Side-chain swaps in a minibinder against a RelE/ParE family toxin

The starting design is a 64-residue minibinder with three helices, set against a type II toxin-antitoxin system RelE/ParE family toxin from Acidaminococcus. All structures and binding changes described here are computed, not measured.

Target sequence: MEEAMREQVRAFAARGLESLEQEDLPDARGNLVLTCEALRDRKGAETCCSREEMEALDRVLRELEAFPKLAANAGDSLLDLEGVRCYGAGRFLIFYRYNSNYGLVTVIRLALDHPEWNGLIRDGKKFH

Starting binder sequence: GMTDKEIEKIAIRYINVPASKSILEGGPSDEEIPEKVEELVKTIKEKGLTEKEAYKEAKKIIKQ

A model of the two together, with the target as the first chain:
């Protein structure tokens, strides 16, 4: 059922509560910020992705940061909640929010190798 | 201390992180974010908060 899968995606995007990591600040650079959860998702992916695959992810993140029109229009509004979007980048699904008031991209989570969700966003833009 | 521009950038970034994480659980809409940013800016200036303290305060402001 499409609705059940949407709920799984929403739960993943909304949650990622780690146990105590007091004093961790978000990683912010220019107009893109990664949550602590997204940073851990990325770090975890380094254990099973090639350097080339990680560089491809970082390239997409830099494009989202550098090109506000891409960030505002890319991705699938599958969740349809306050600008949370899902964008495919190779083996990754990038869950992010774009706040047009500030031109700010907030990466909430990075999902690796989730084929069950690819069907929901397969028509989304693909690059690299 | 931090300049007014630095305080504003910190407030924008630090409010948007917890707001984005909480949006599916009833967190603030995009329309409410500027008010929360201004609240954080005011608190940073009034209390002379450090970056770490500012992020802790941002989480409190987003919490219902």

The binder's first helix supplies most of the interface. Its Ile12 rests on target Tyr102, its Tyr14 and Val17 meet target Pro26, and its Asn16 hydrogen-bonds to target Asn99. Farther along, its Lys21 pairs with target Glu37, and its Leu24 lies against target Arg10, Ala14 and Leu81. From the other helices, binder Asp30 forms a salt bridge with target Arg97, and binder Tyr55 covers target Leu25 and Pro26. Each candidate makes its swaps in the working design, the best binder so far.

1. True or false: tryptophan in place of Ile12 favors binding. Prediction: False; it disfavors binding. Isoleucine sits against target Tyr102, whereas the candidate cannot be placed reliably on the target. The indole may be too bulky here.

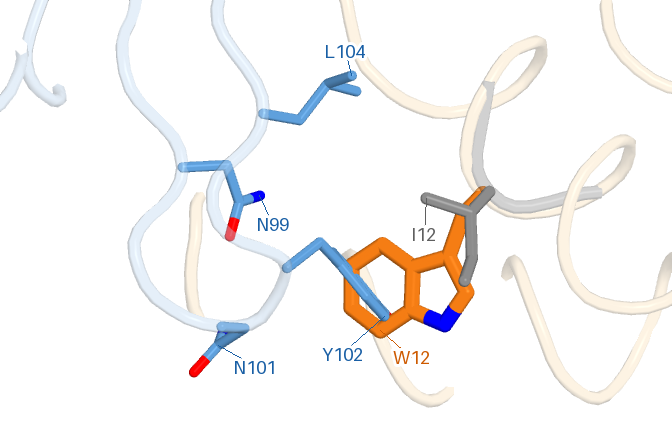
Tryptophan in place of Ile12, overlaid on the earlier pose, with the old side chain gray, the new one orange, and target Asn99, Asn101, Tyr102 and Leu104 blue. Dashes in these pictures mark polar contacts in a single prediction; only those that persist from model to model count as bonds in the text.

2. Does valine in place of Arg13 weaken or strengthen binding? Prediction: It strengthens binding greatly. In the first helix, arginine touches target Ala28 and hydrogen-bonds to the target backbone at Gly30. Valine keeps the Ala28 contact and adds target Val33, suggesting that this patch suits a compact nonpolar group. Binder Lys9 takes over the Gly30 bond, and binder Tyr55 gains a hydrogen bond to target Glu23. This becomes the working design.

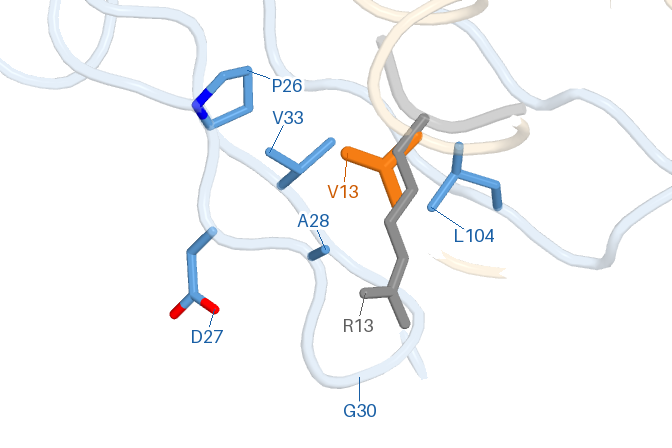
Valine in place of Arg13, near target Ala28, Gly30 and Val33.

3. A colleague asks whether tyrosine in place of Lys9 makes binding poorer or stronger. Which is it? Prediction: Far poorer. Tyrosine retains the first helix's bond to target Gly30, but gives up lysine's contact with target Ala28 and hydrogen bond to target Asn31. A rigid ring may follow this loop less well, though contacts elsewhere also rearrange.

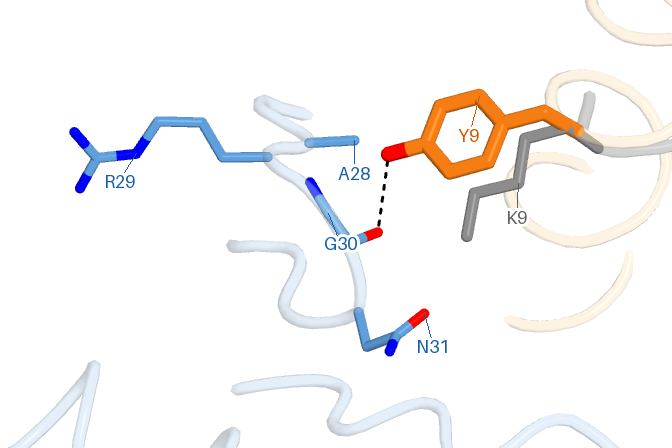
Tyrosine in place of Lys9, beside target Ala28, Gly30 and Asn31.

4. Do glutamate in place of Leu24 and alanine in place of Pro34 make a better or worse binder? Prediction: A much worse binder. In the working design, leucine nestles against target Ala13, Ala14 and Val84. Glutamate finds no lasting contact, and the binder shifts. Position 34, in the second helix, only grazes the target either way. A charge beside a nonpolar patch is a plausible cause, but this candidate cannot separate the swaps.

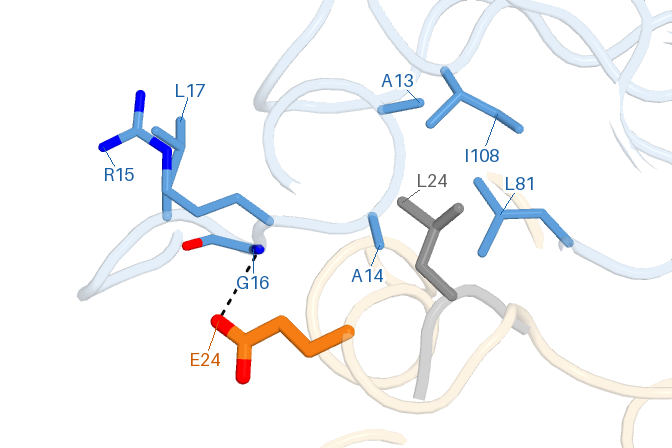
Glutamate in place of Leu24, near target Ala13, Ala14 and Leu17.

5. Does phenylalanine in place of Ile12 leave binding unchanged? Prediction: No, binding falls sharply. The ring still meets target Tyr102, but binder Ala19 and Ile23 lose hold of target Arg97, and binder Lys21 leaves target Leu17. Accommodating the ring may disturb the rest of the helix.

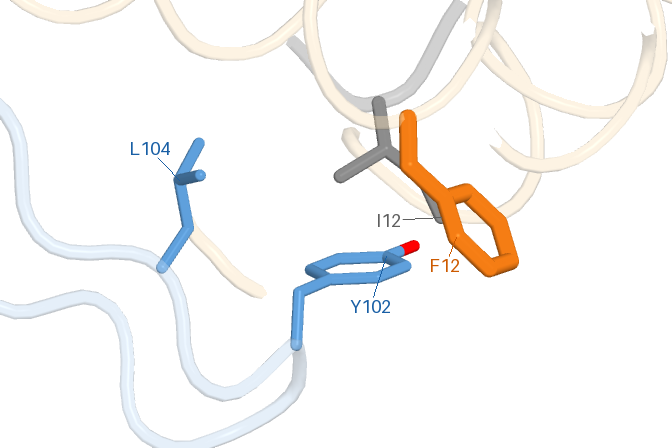
Phenylalanine in place of Ile12, with target Tyr102 and Leu104.

6. Is binding enhanced by alanine in place of Leu24? Prediction: No, it is diminished. Contact with target Ala13, Ala14 and Val84 disappears, and binder Ser20 parts from target Arg97 and Ile108. A methyl group seems too short to reach the nonpolar patch.

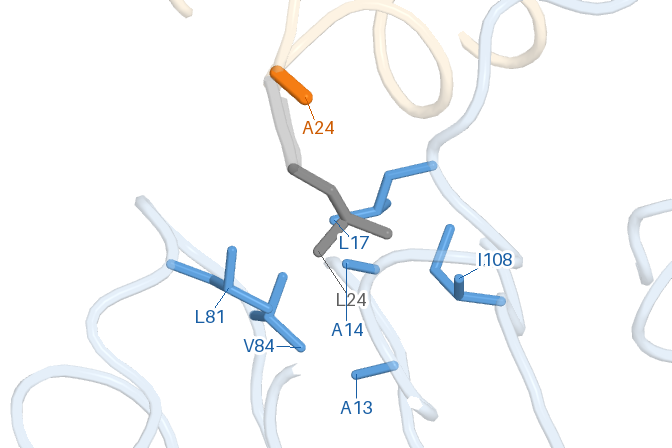
Alanine in place of Leu24, with target Ala13, Ala14 and Val84.

7. True or false: tyrosine in place of Ile23, with phenylalanine in place of Leu24, favors binding. Prediction: True. Like isoleucine, tyrosine lies against target Glu82 and Arg97, but it also meets Val84 and hydrogen-bonds to the target backbone at Leu81 and Glu82. Phenylalanine keeps leucine's partners and adds target Arg10, Leu17 and Ile108. Fuller packing and the new bonds may both contribute, and the swaps enter the working design together.

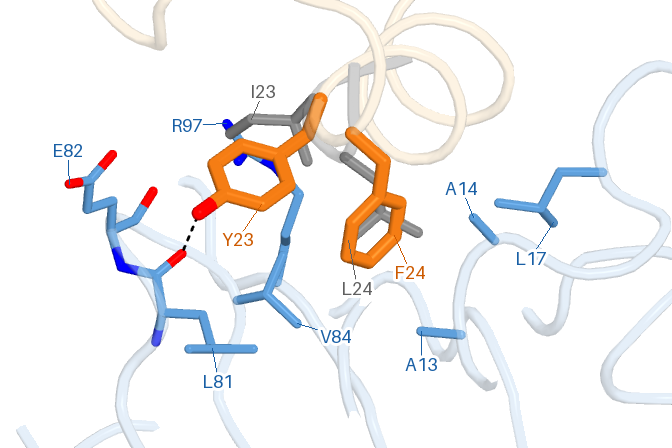
Tyrosine in place of Ile23 and phenylalanine in place of Leu24, with target Ala14, Leu17, Glu82 and Val84.

8. Do tryptophan in place of Tyr14 and threonine in place of Ser20 weaken or strengthen binding? Prediction: They weaken it greatly. Tryptophan spreads from target Pro26 onto Leu25 and Ala28, while threonine keeps serine's contacts with target Arg97, Thr106 and Ile108. However, binder Val13, Lys21 and Tyr55 lose some packing. Extra bulk at either first-helix position may unseat other side chains.

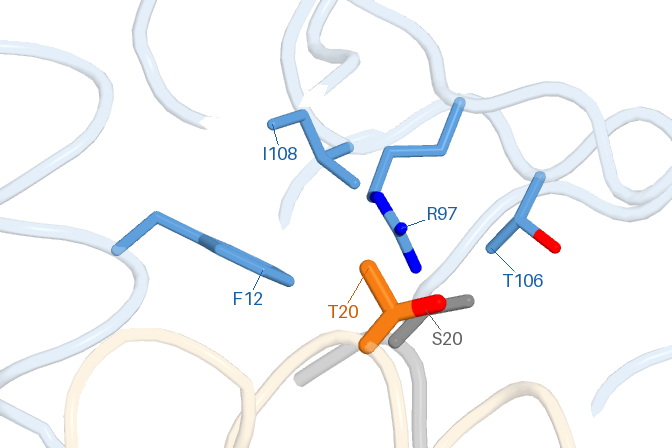
Threonine in place of Ser20, with target Arg97, Thr106 and Ile108.

9. What would you tell a colleague to expect from isoleucine in place of Tyr14 and leucine in place of Phe24? Prediction: Much poorer binding. The rings that cover target Pro26 and the patch around target Ala14 are gone, and no dependable binding arrangement emerges. Leucine is tolerated at position 24 in earlier designs, which casts suspicion on position 14 without settling the matter.

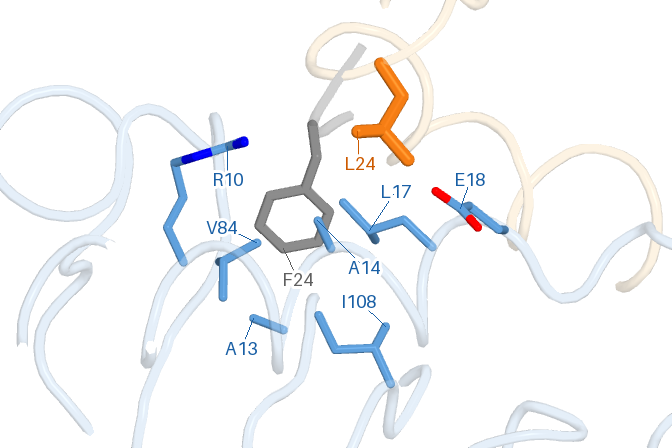
Leucine in place of Phe24, with target Ala14, Leu17 and Val84.

10. Does lysine in place of Glu51 make a better or worse binder? Prediction: A far worse one. Both side chains only brush target Leu25 from the third helix, so local contacts do not explain the drop. The charge reversal may act indirectly, since binder Lys9 loses target Ala28 and Gly30, and binder Val13 loses target Val33.

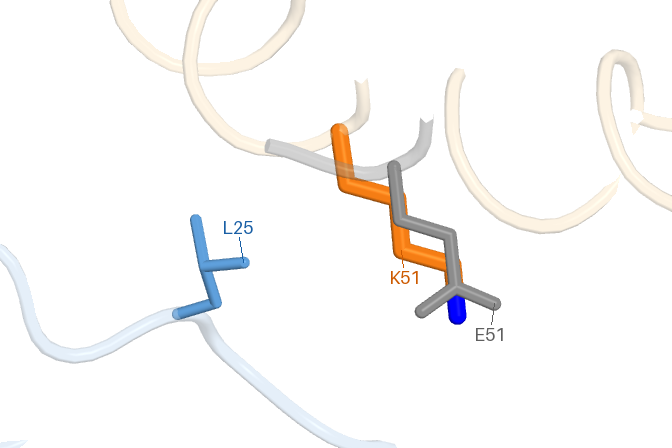
Lysine in place of Glu51, near target Leu25.

11. Does threonine in place of Ser29 leave binding unchanged? Prediction: Yes, essentially. Neither residue engages the target consistently from this binder loop, which probably leaves room for the extra methyl group. The working design keeps serine.

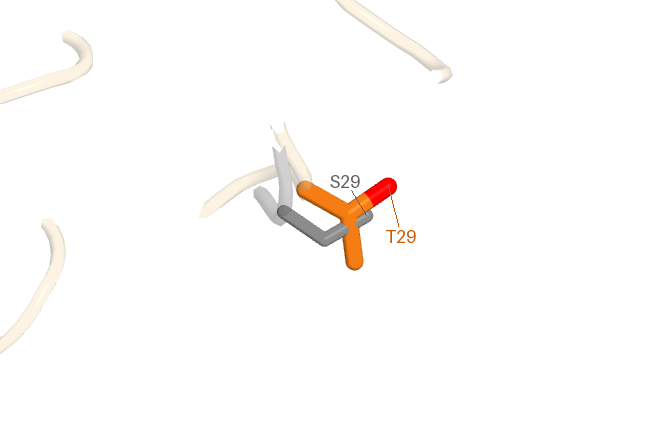
Threonine in place of Ser29, with no target residue close enough to draw.

12. Is binding enhanced by methionine in place of Ile12? Prediction: No, it is diminished. Methionine keeps target Tyr102 and also reaches Leu104, so the contacts leave the decline unexplained. Taken with the aromatic swaps here, it suggests a preference for isoleucine's compact, branched shape.

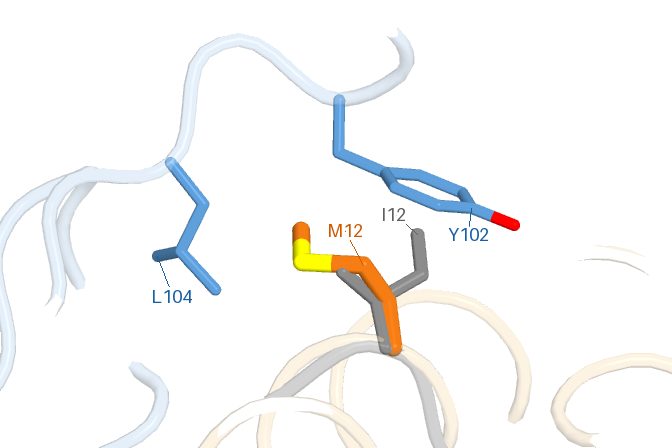
Methionine in place of Ile12, with target Tyr102 and Leu104.

13. True or false: glutamine in place of Glu51 favors binding. Prediction: False; it disfavors binding. Contact with target Leu25 stays marginal, but binder Lys59 loses its salt bridge to target Glu23. Removing the negative charge costs less than reversing it, so that charge may help position other binder side chains.

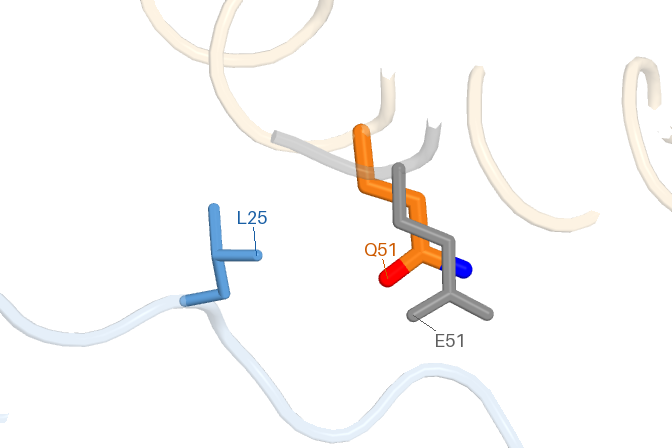
Glutamine in place of Glu51, near target Leu25.

14. Does aspartate in place of Tyr14 weaken or strengthen binding? Prediction: It weakens binding severely. Tyrosine rests on target Pro26, while the aspartate candidate has no trustworthy placement. Aromatic rings pair well with proline, and a short, charged side chain probably cannot supply that surface.

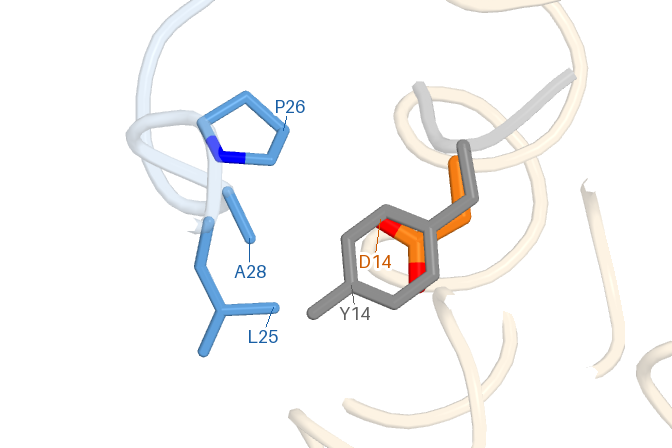
Aspartate in place of Tyr14, with target Leu25, Pro26 and Ala28.

15. A colleague wonders how asparagine in place of both Lys21 and Tyr23 compares with the working design. What is your view? Prediction: It binds far more poorly. Position 21 trades salt bridges with target Glu23 and Glu37 for a hydrogen bond to the backbone of target Ser19. Binder position 23 loses its bonds to the target backbone and retains only target Arg97. Either loss could account for the result.

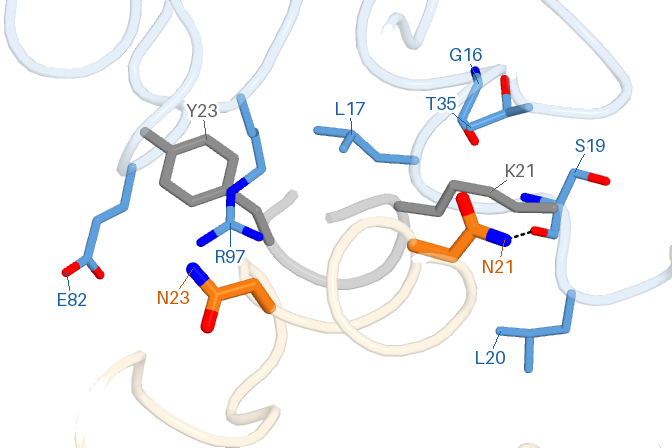
Asparagine in place of Lys21 and Tyr23, with target Leu17, Ser19, Glu82 and Arg97.

16. Does alanine in place of Pro34, alone, make a better or worse binder? Prediction: Neither; it stays comparable. Proline skims target Asn101 and Tyr102, and alanine skims only the latter. Binder Tyr23 loses its bond to target Glu82 at little apparent cost. Although the background differs, this points to glutamate as the problem in candidate 4. The working design keeps proline.

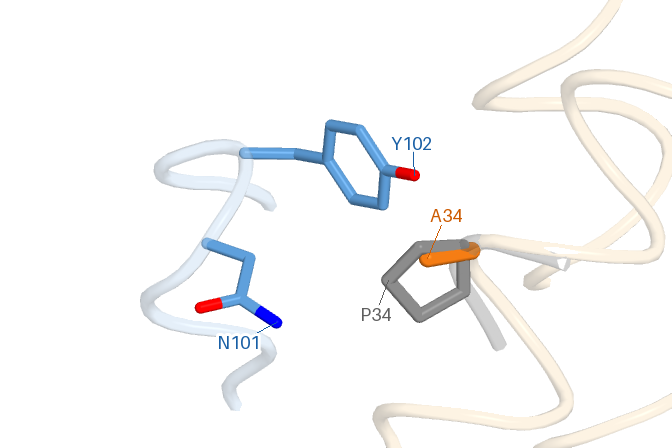
Alanine in place of Pro34, near target Asn101 and Tyr102.

17. Do tryptophan in place of Val17 and serine in place of Pro34 leave binding unchanged? Prediction: No, binding drops steeply. Valine fits against target Pro26 and Val33, whereas this candidate settles into no convincing position. Since position 34 tolerates alanine, crowding by tryptophan is the likelier cause, though serine is not tested alone.

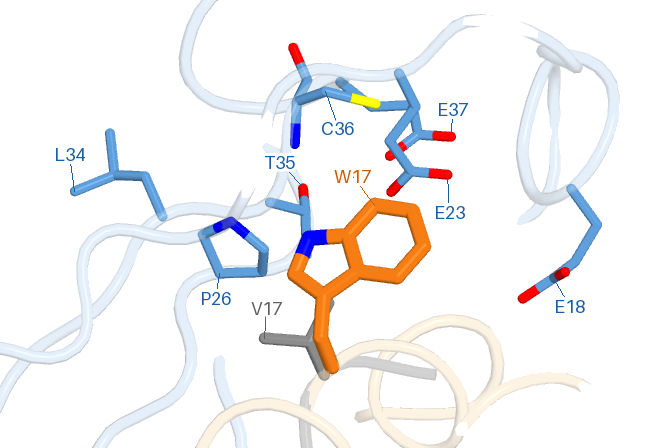
Tryptophan in place of Val17, overlaid on the earlier pose, with target Pro26, Thr35 and Glu37.

The best design overall is candidate 7, which carries Val13, Tyr23 and Phe24. It has a confidently modelled interface and is predicted to bind far better than the start.

Final binder sequence: GMTDKEIEKIAIVYINVPASKSYFEGGPSDEEIPEKVEELVKTIKEKGLTEKEAYKEAKKIIKQ

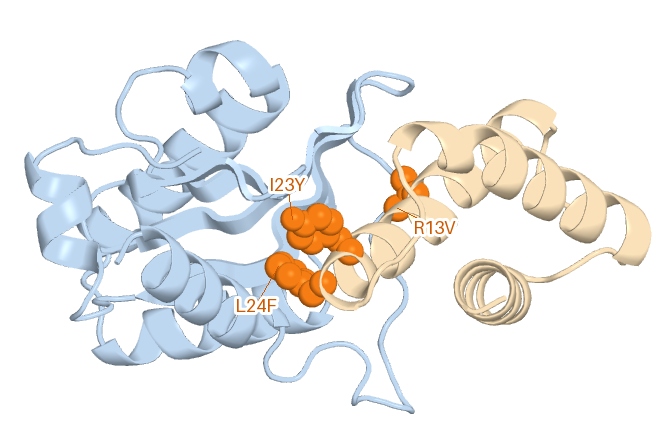
The final complex, with the target pale blue, the binder pale orange and the side chains that differ from the start as orange spheres.

Against this target, the predictions favor a binder whose first helix carries the interface. They favor compact, branched nonpolar residues at binder positions 12, 13 and probably 17, and tyrosine at 14 against target Pro26. Binder Tyr23 and Phe24 are favored as a pair, one bonding to the target backbone and the other covering the nonpolar patch around target Ala14. Lysine suits position 9, beside the target's Gly30 loop, and apparently position 21, near the target's glutamates. Glutamate is preferred at binder position 51 despite its scant contact.

The predictions argue against aromatic rings or methionine at binder position 12, tyrosine at 9, aspartate at 14 and alanine at 24. Less certainly, because the evidence comes from paired swaps, they also discourage a negative charge at 24 and added bulk at 14, 17 or 20.